The target was a DUF2218 domain-containing protein from Actinomycetes.

Target sequence: MATDAPARYAKQLGSHLGRRLTVVNEDSATRILFDGGECRLVCGDNALHMYASGSSEEVLDRIEDVVGRHLERFGARAGLVVNWVR

Starting antibody Fv, numbered sequentially along each chain: VH: QVQLQQSGAELMKPGASVKISCKATGYSLTKYWIAWVKQRPGHGLEWIGEIYPANGKTNYNEKFKGKATFTADTSSNTAYMQLSSLTSEDSAVYYCARVGTFLNKNYYWGQGTTLTVSS VL: DIQMTQTTSSLSASLGDRVTISCRASQDIVSELNWYQQKPDGTVKLLIYYAKYLQSGVPSRFSGSGSGTDYSLTISNLEQEDIATYFCQQEYSDTETFGGGTKLEIK

All structures and outcomes were computed rather than measured, with each effect judged by comparing predicted interfaces.

## Trial 1

With heavy-chain V99L and F102E and light-chain S31A, predicted binding deteriorated, so the starting design remained the baseline, the best so far and the parent of the next trial. Heavy-chain Phe102 had rested against the target's Leu17, Leu21 and Val66, whereas glutamate reached only Leu21. A charge probably suited this hydrophobic patch poorly, though heavy-chain Leu99 also loosened contact with target Arg20.

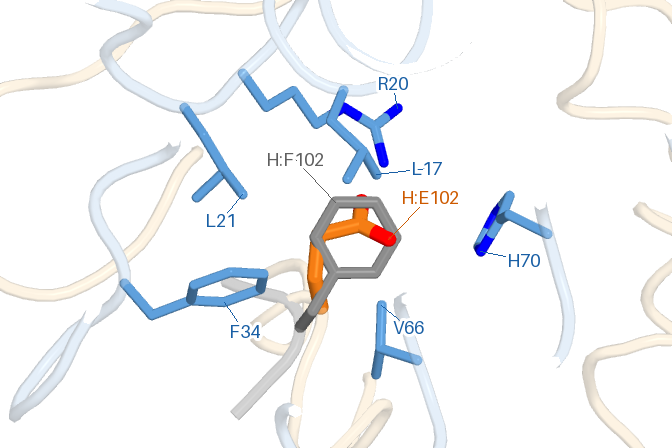
Heavy-chain F102E, with the old side chain gray, the new one orange, and target residues including Leu17, Leu21 and Val66 blue. The close-ups each come from a single predicted structure, whose polar contacts are dashed; the text goes by what most predictions agree on, which may be fewer bonds.

## Trial 2

Light-chain V30Q, E32Y and Y50G looked like a large downgrade in silico. All three original residues had touched target His70, and light-chain Glu32 had hydrogen-bonded to both it and target His16. The variant could not be placed reliably, leaving its contacts unknown.

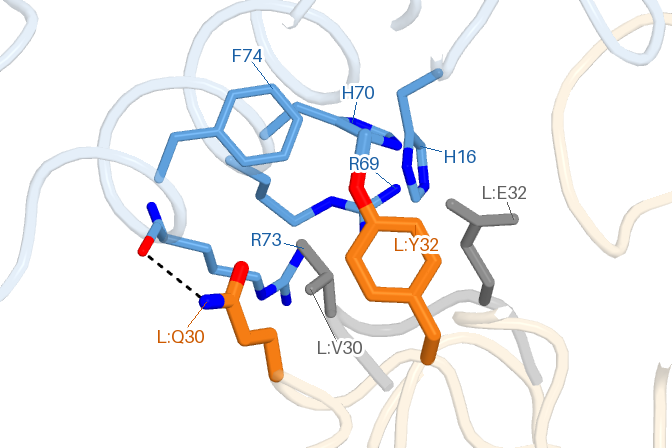
Light-chain E32Y and V30Q beside target His16, Arg69, His70 and Arg73.

## Trial 3

In the variant with heavy-chain N104R and light-chain Y92Q and S93R, the modelled interaction was greatly weakened. Heavy-chain position 104 lost its hydrogen bond to target Asp35. Light-chain Gln92 took over from its neighbour in forming a backbone hydrogen bond with target Arg19, but the ring against target His16 was gone, a plausible part of the cost.

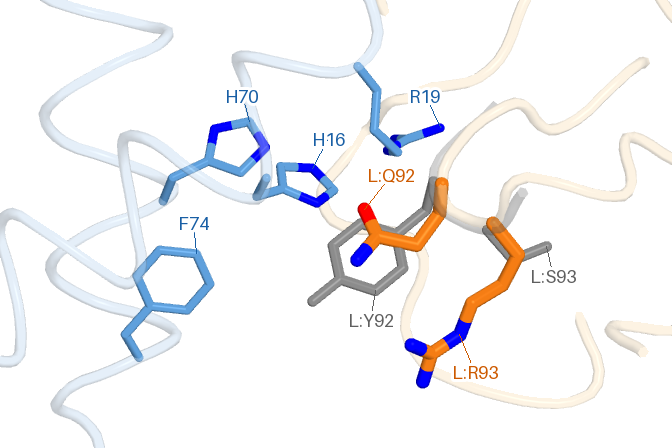
Light-chain Y92Q and S93R beside target His16 and Arg19.

## Trial 4

For light-chain S31N, the result was a gain in predicted binding, and it entered the baseline. Serine had only grazed target Arg69, while asparagine packed against it. This replacement came alone and so earned the credit, probably because it offered extra reach while staying polar beside a charged residue.

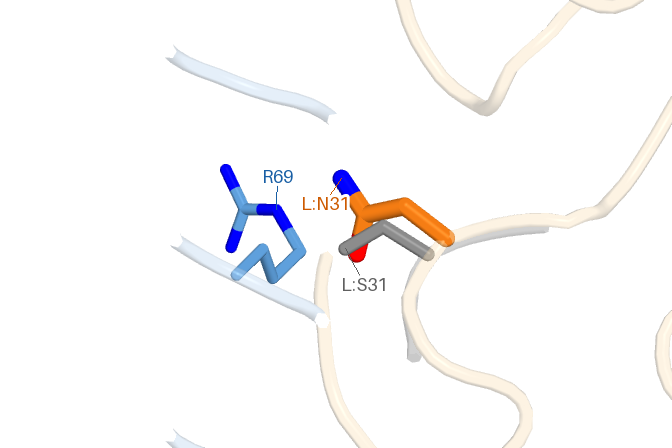
Light-chain S31N beside target Arg69.

## Trial 5

With heavy-chain W33D and L103V and light-chain S93E, predicted binding fell below the baseline. Heavy-chain Trp33 had lain against target Arg20, a pairing that suits arginine's flat charged group, but aspartate found no lasting contact. Light-chain Glu93 lost a backbone hydrogen bond to target Arg19. Heavy-chain Val103 kept leucine's packing partners, making the other two replacements likelier causes.

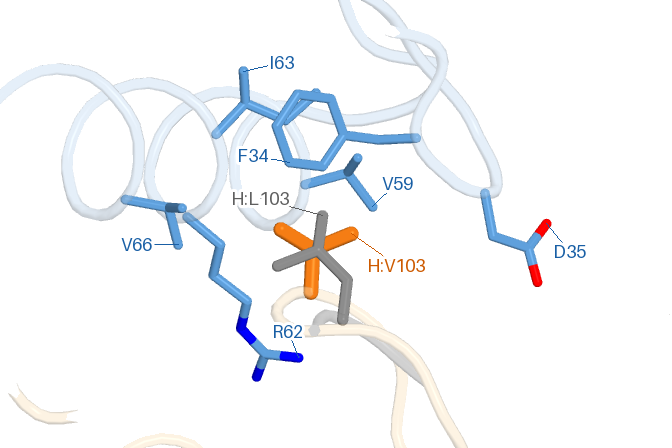
Heavy-chain L103V beside target Phe34, Arg62 and Ile63.

## Trial 6

Heavy-chain F102T and L103W with light-chain D28E were computed to be a downgrade. Heavy-chain Thr102 left the hydrophobic patch, and although Trp103 next to it reached target Leu21 and Val66, that apparently did not compensate. Light-chain Glu28 kept its negative charge yet lost the salt bridge to target Arg73.

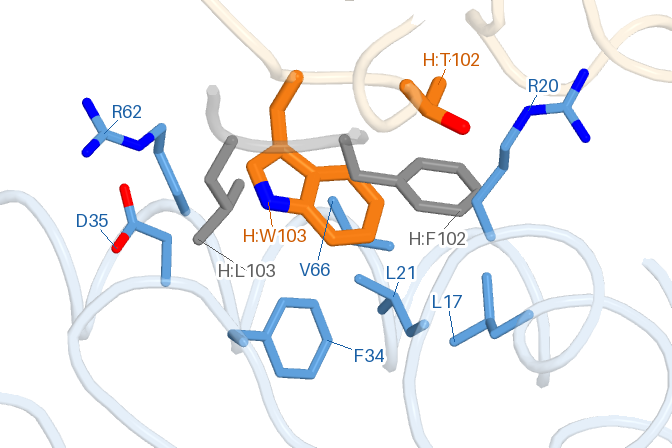
Heavy-chain L103W and F102T beside target Leu17, Leu21, Phe34 and Val66.

## Trial 7

In the variant with heavy-chain T101I and light-chain Y50F and D94W, the predicted interaction was weakened. Heavy-chain position 101 shifted from target Leu21 to Arg20, and light-chain Phe50 touched more of the target than tyrosine had. Light-chain Trp94 traded a salt bridge with target Arg19 for packing, so lost polar chemistry may have outweighed the added contact.

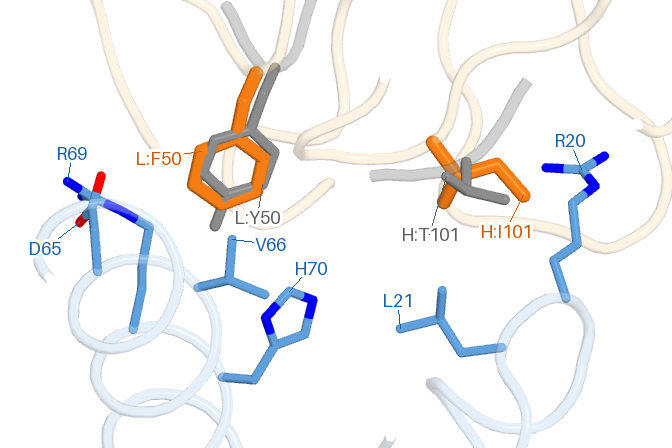
Light-chain Y50F and heavy-chain T101I beside target Arg20, Leu21, Val66 and His70.

## Trial 8

For heavy-chain T101A and L103S with light-chain D94T, the result was a predicted gain, and all three joined the baseline. Heavy-chain Ala101 touched target Arg20 as well as Leu21. Heavy-chain Ser103 gave up leucine's packing against target Phe34, Arg62 and Ile63 for a hydrogen bond to Asp35, while light-chain Thr94 held target Arg19 by a hydrogen bond instead of a salt bridge. Light-chain Tyr49 and Tyr50 also gained packing, suggesting that the smaller heavy-chain side chains let the surfaces settle together.

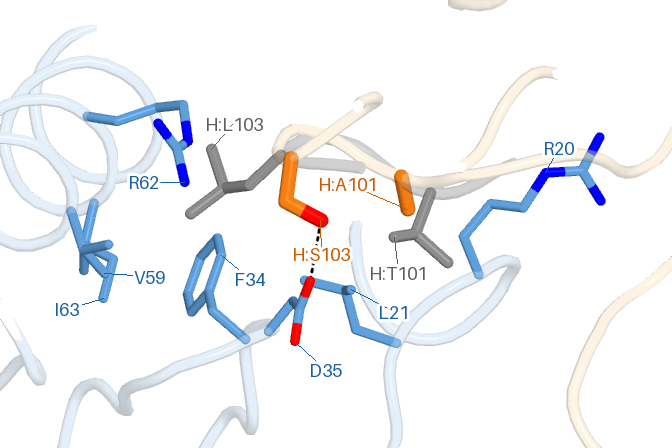
Heavy-chain L103S and T101A beside target Arg20, Leu21, Phe34 and Asp35.

## Trial 9

With light-chain V30A, E91S and Y92F, predicted binding improved, and this became the baseline. In the light chain, Phe92 kept tyrosine's contacts and added target Arg73 and Phe74, Ser91 made a backbone hydrogen bond to target Arg19, and Ala30 released target Arg69 while staying against His70 and Arg73.

Nearby, target Arg73 exchanged its salt bridge for hydrogen bonds with light-chain Gln27 and Asp28, and light-chain Lys52 no longer sat close to target Arg69. Better fit and less repulsion between positive charges may both have helped, but no single replacement could be credited.

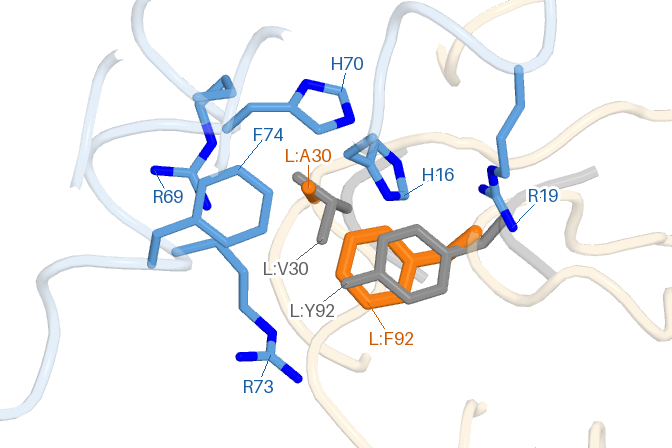
Light-chain Y92F and V30A beside target His16, His70, Arg73 and Phe74.

## Trial 10

Heavy-chain F102N and K105H with light-chain T94W looked like a severe downgrade in the prediction. Heavy-chain Asn102 abandoned the hydrophobic patch, and His105 in the same loop lost lysine's salt bridge to target Asp35. New salt bridges formed with target Arg19, but apparently could not offset these losses.

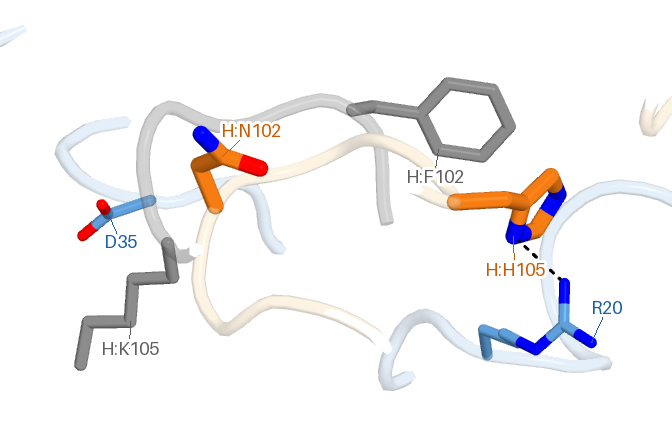
Heavy-chain F102N and K105H beside target Arg20 and Asp35, with the old binder laid onto the new pose.

## Trial 11

In the light-chain A30L variant, the modelled interaction was greatly weakened. Leucine touched target His70 and Arg73 just as alanine had, but its surroundings changed. Target Arg73 reverted from its hydrogen bonds to the earlier salt bridge, light-chain Lys52 again approached target Arg69, and heavy-chain Lys105 lost its salt bridge. With only one replacement made, extra bulk was the likely trigger.

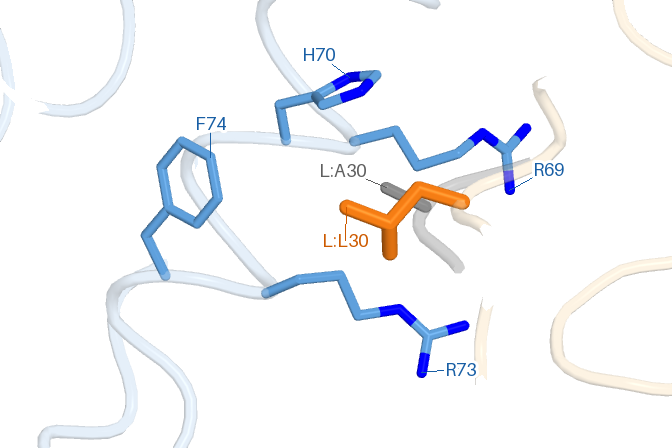
Light-chain A30L beside target His70 and Arg73.

## Trial 12

For heavy-chain E50D with light-chain A30S and Y53F, the result was a large loss in predicted binding. Heavy-chain Asp50 preserved the salt bridge to target Arg20. Light-chain Ser30 touched target Arg69 in place of Arg73, and light-chain Phe53, lacking a hydroxyl, lost the hydrogen bond to target Asp65. These modest changes did not clearly explain so large a drop.

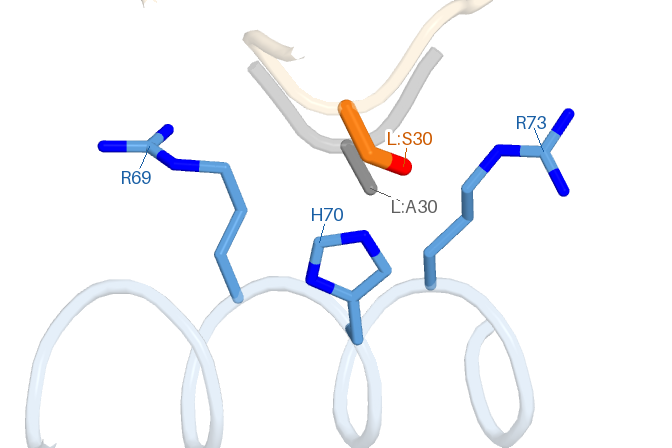
Light-chain A30S beside target Arg69, His70 and Arg73.

## Trial 13

With heavy-chain F102L and light-chain Y50P and Y53R, predicted binding deteriorated sharply. Heavy-chain Leu102 kept target Val66 but missed Leu17 and Leu21. Light-chain Pro50 lost tyrosine's hold on target Asp65, Val66 and His70, while light-chain Arg53 placed a probably repulsive charge beside target Arg62.

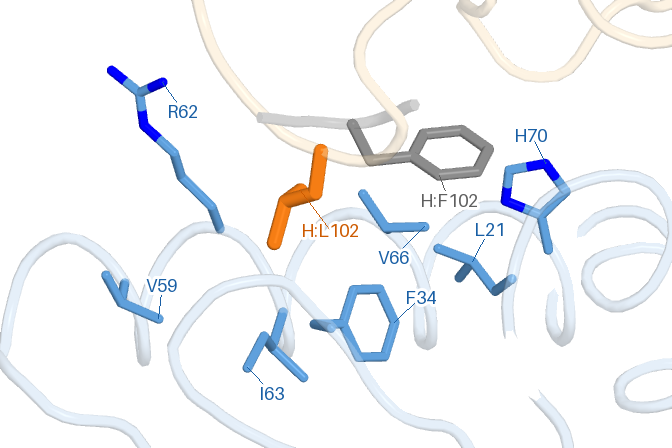
Heavy-chain F102L beside target Leu21, Phe34 and Val66.

## Trial 14

Light-chain D28E, Y50I and F92W looked like a major downgrade in silico. Light-chain Glu28 and Trp92 retained the earlier contacts, and the larger ring added target His70. Light-chain Ile50, however, lost both the packing and the hydrogen bond with that histidine. The missing tyrosine was a plausible cause, though crowding by tryptophan could not be excluded.

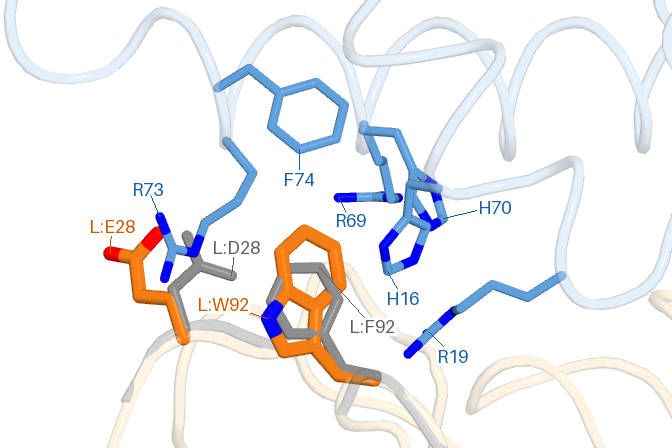
Light-chain F92W and D28E beside target His16, His70, Arg73 and Phe74.

## Trial 15

In the variant with heavy-chain S103T and light-chain D28N and E96L, the computed interaction was much weakened. Heavy-chain Thr103 hydrogen-bonded to target Asp35, which serine only brushed in this baseline, and light-chain Asn28 kept its contacts with target Arg73. The likelier costs were the salt bridges lost between light-chain Glu96 and target Arg20, and between heavy-chain Lys105 and target Asp35.

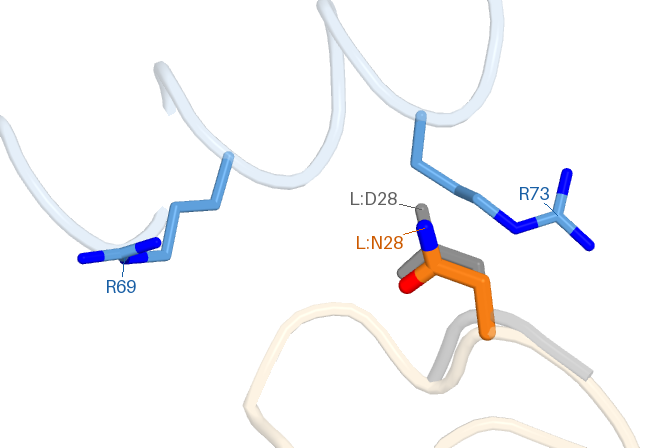
Light-chain D28N beside target Arg69 and Arg73.

## Trial 16

For heavy-chain F102L with light-chain D28S and Y50F, the result was a predicted loss against the baseline. Light-chain Ser28 still hydrogen-bonded to target Arg73, and light-chain Phe50 kept its packing but lost the hydrogen bond to target His70. Heavy-chain Leu102 slipped off the hydrophobic patch, suggesting that being nonpolar was not sufficient there.

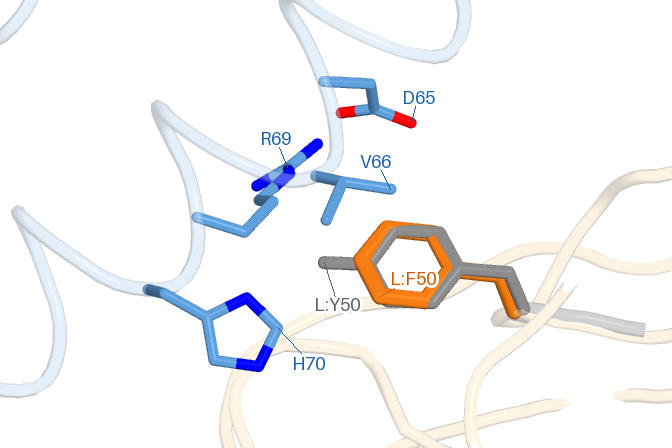
Light-chain Y50F beside target Asp65, Val66, Arg69 and His70.

## Trial 17

With light-chain D28L, Y50N and F92G, predicted binding deteriorated greatly. The replacements removed the rings that had covered target His16, Val66, His70 and Phe74, along with a polar neighbour of Arg73. No dependable arrangement of the complex emerged, so new contacts could not be read.

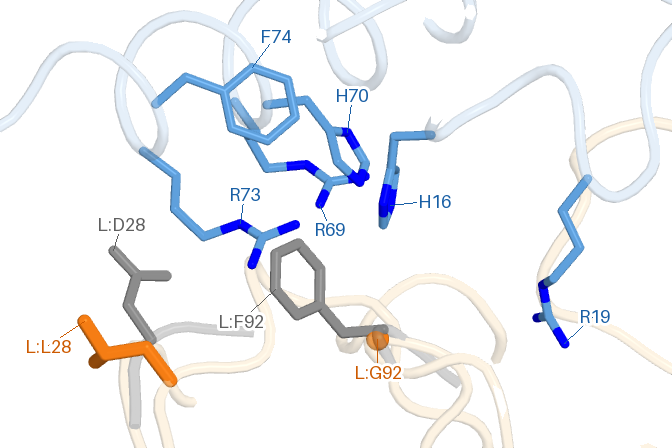
Light-chain F92G and D28L beside target His16, Arg73 and Phe74.

## Trial 18

Light-chain Q27V, F92N and S93E were modelled as a large downgrade. Light-chain Val27 lost the hydrogen bond to target Arg73. Light-chain Asn92 supplied another but gave up packing against target His16, Arg73 and Phe74, probably a poor exchange. Light-chain Glu93, like serine, scarcely reached target Arg19.

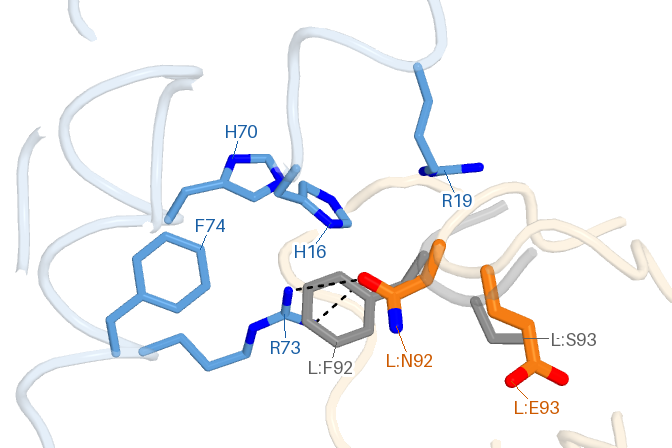
Light-chain F92N and S93E beside target His16, Arg19, Arg73 and Phe74.

## The resulting design

The best design came from trial 9 and was predicted to bind far better than the start. It carried heavy-chain T101A and L103S and light-chain V30A, S31N, E91S, Y92F and D94T.

Final sequence: VH: QVQLQQSGAELMKPGASVKISCKATGYSLTKYWIAWVKQRPGHGLEWIGEIYPANGKTNYNEKFKGKATFTADTSSNTAYMQLSSLTSEDSAVYYCARVGAFSNKNYYWGQGTTLTVSS VL: DIQMTQTTSSLSASLGDRVTISCRASQDIANELNWYQQKPDGTVKLLIYYAKYLQSGVPSRFSGSGSGTDYSLTISNLEQEDIATYFCQQSFSTTETFGGGTKLEIK

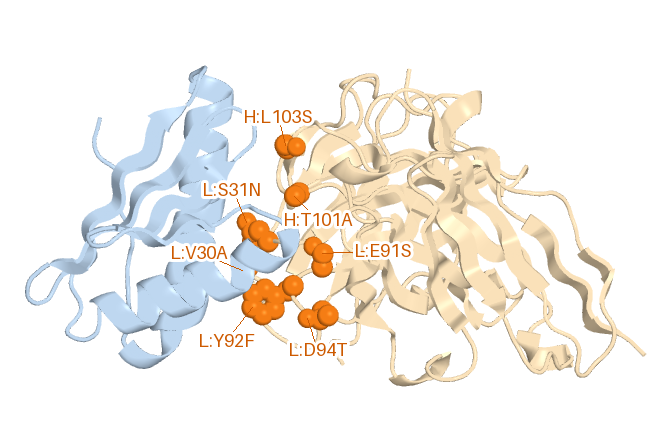
The whole final complex, with the target pale blue, the binder pale orange and side chains that differ from the start as orange spheres.

## What the predictions favored

The predictions favored three aromatic anchors: heavy-chain Phe102 on target Leu17, Leu21 and Val66; light-chain Tyr50 on target Asp65, Val66 and His70; and light-chain Phe92 on target His16, Arg73 and Phe74. Every variant that replaced one fared worse, though always with other replacements present.

Around these, they favored complementary charges: heavy-chain Glu50 and light-chain Glu96 for target Arg20, heavy-chain Lys105 for target Asp35, and light-chain Lys52 for target Asp65. Heavy-chain Trp33 added packing against target Arg20. Light-chain hydrogen bonds ran from Gln27 and Asp28 to target Arg73, Glu32 to target His16 and His70, Tyr53 to target Asp65, and Ser91 and Thr94 to target Arg19.

The clearest preferences, each tested alone, were asparagine over serine at light-chain position 31 and alanine over leucine at position 30. Small residues at heavy-chain positions 101 and 103 were favored only as part of a group. The predictions argued against bulk at light-chain position 30, polar or aliphatic substitutes for the aromatic anchors, and positive charge close to target Arg62 or Arg69.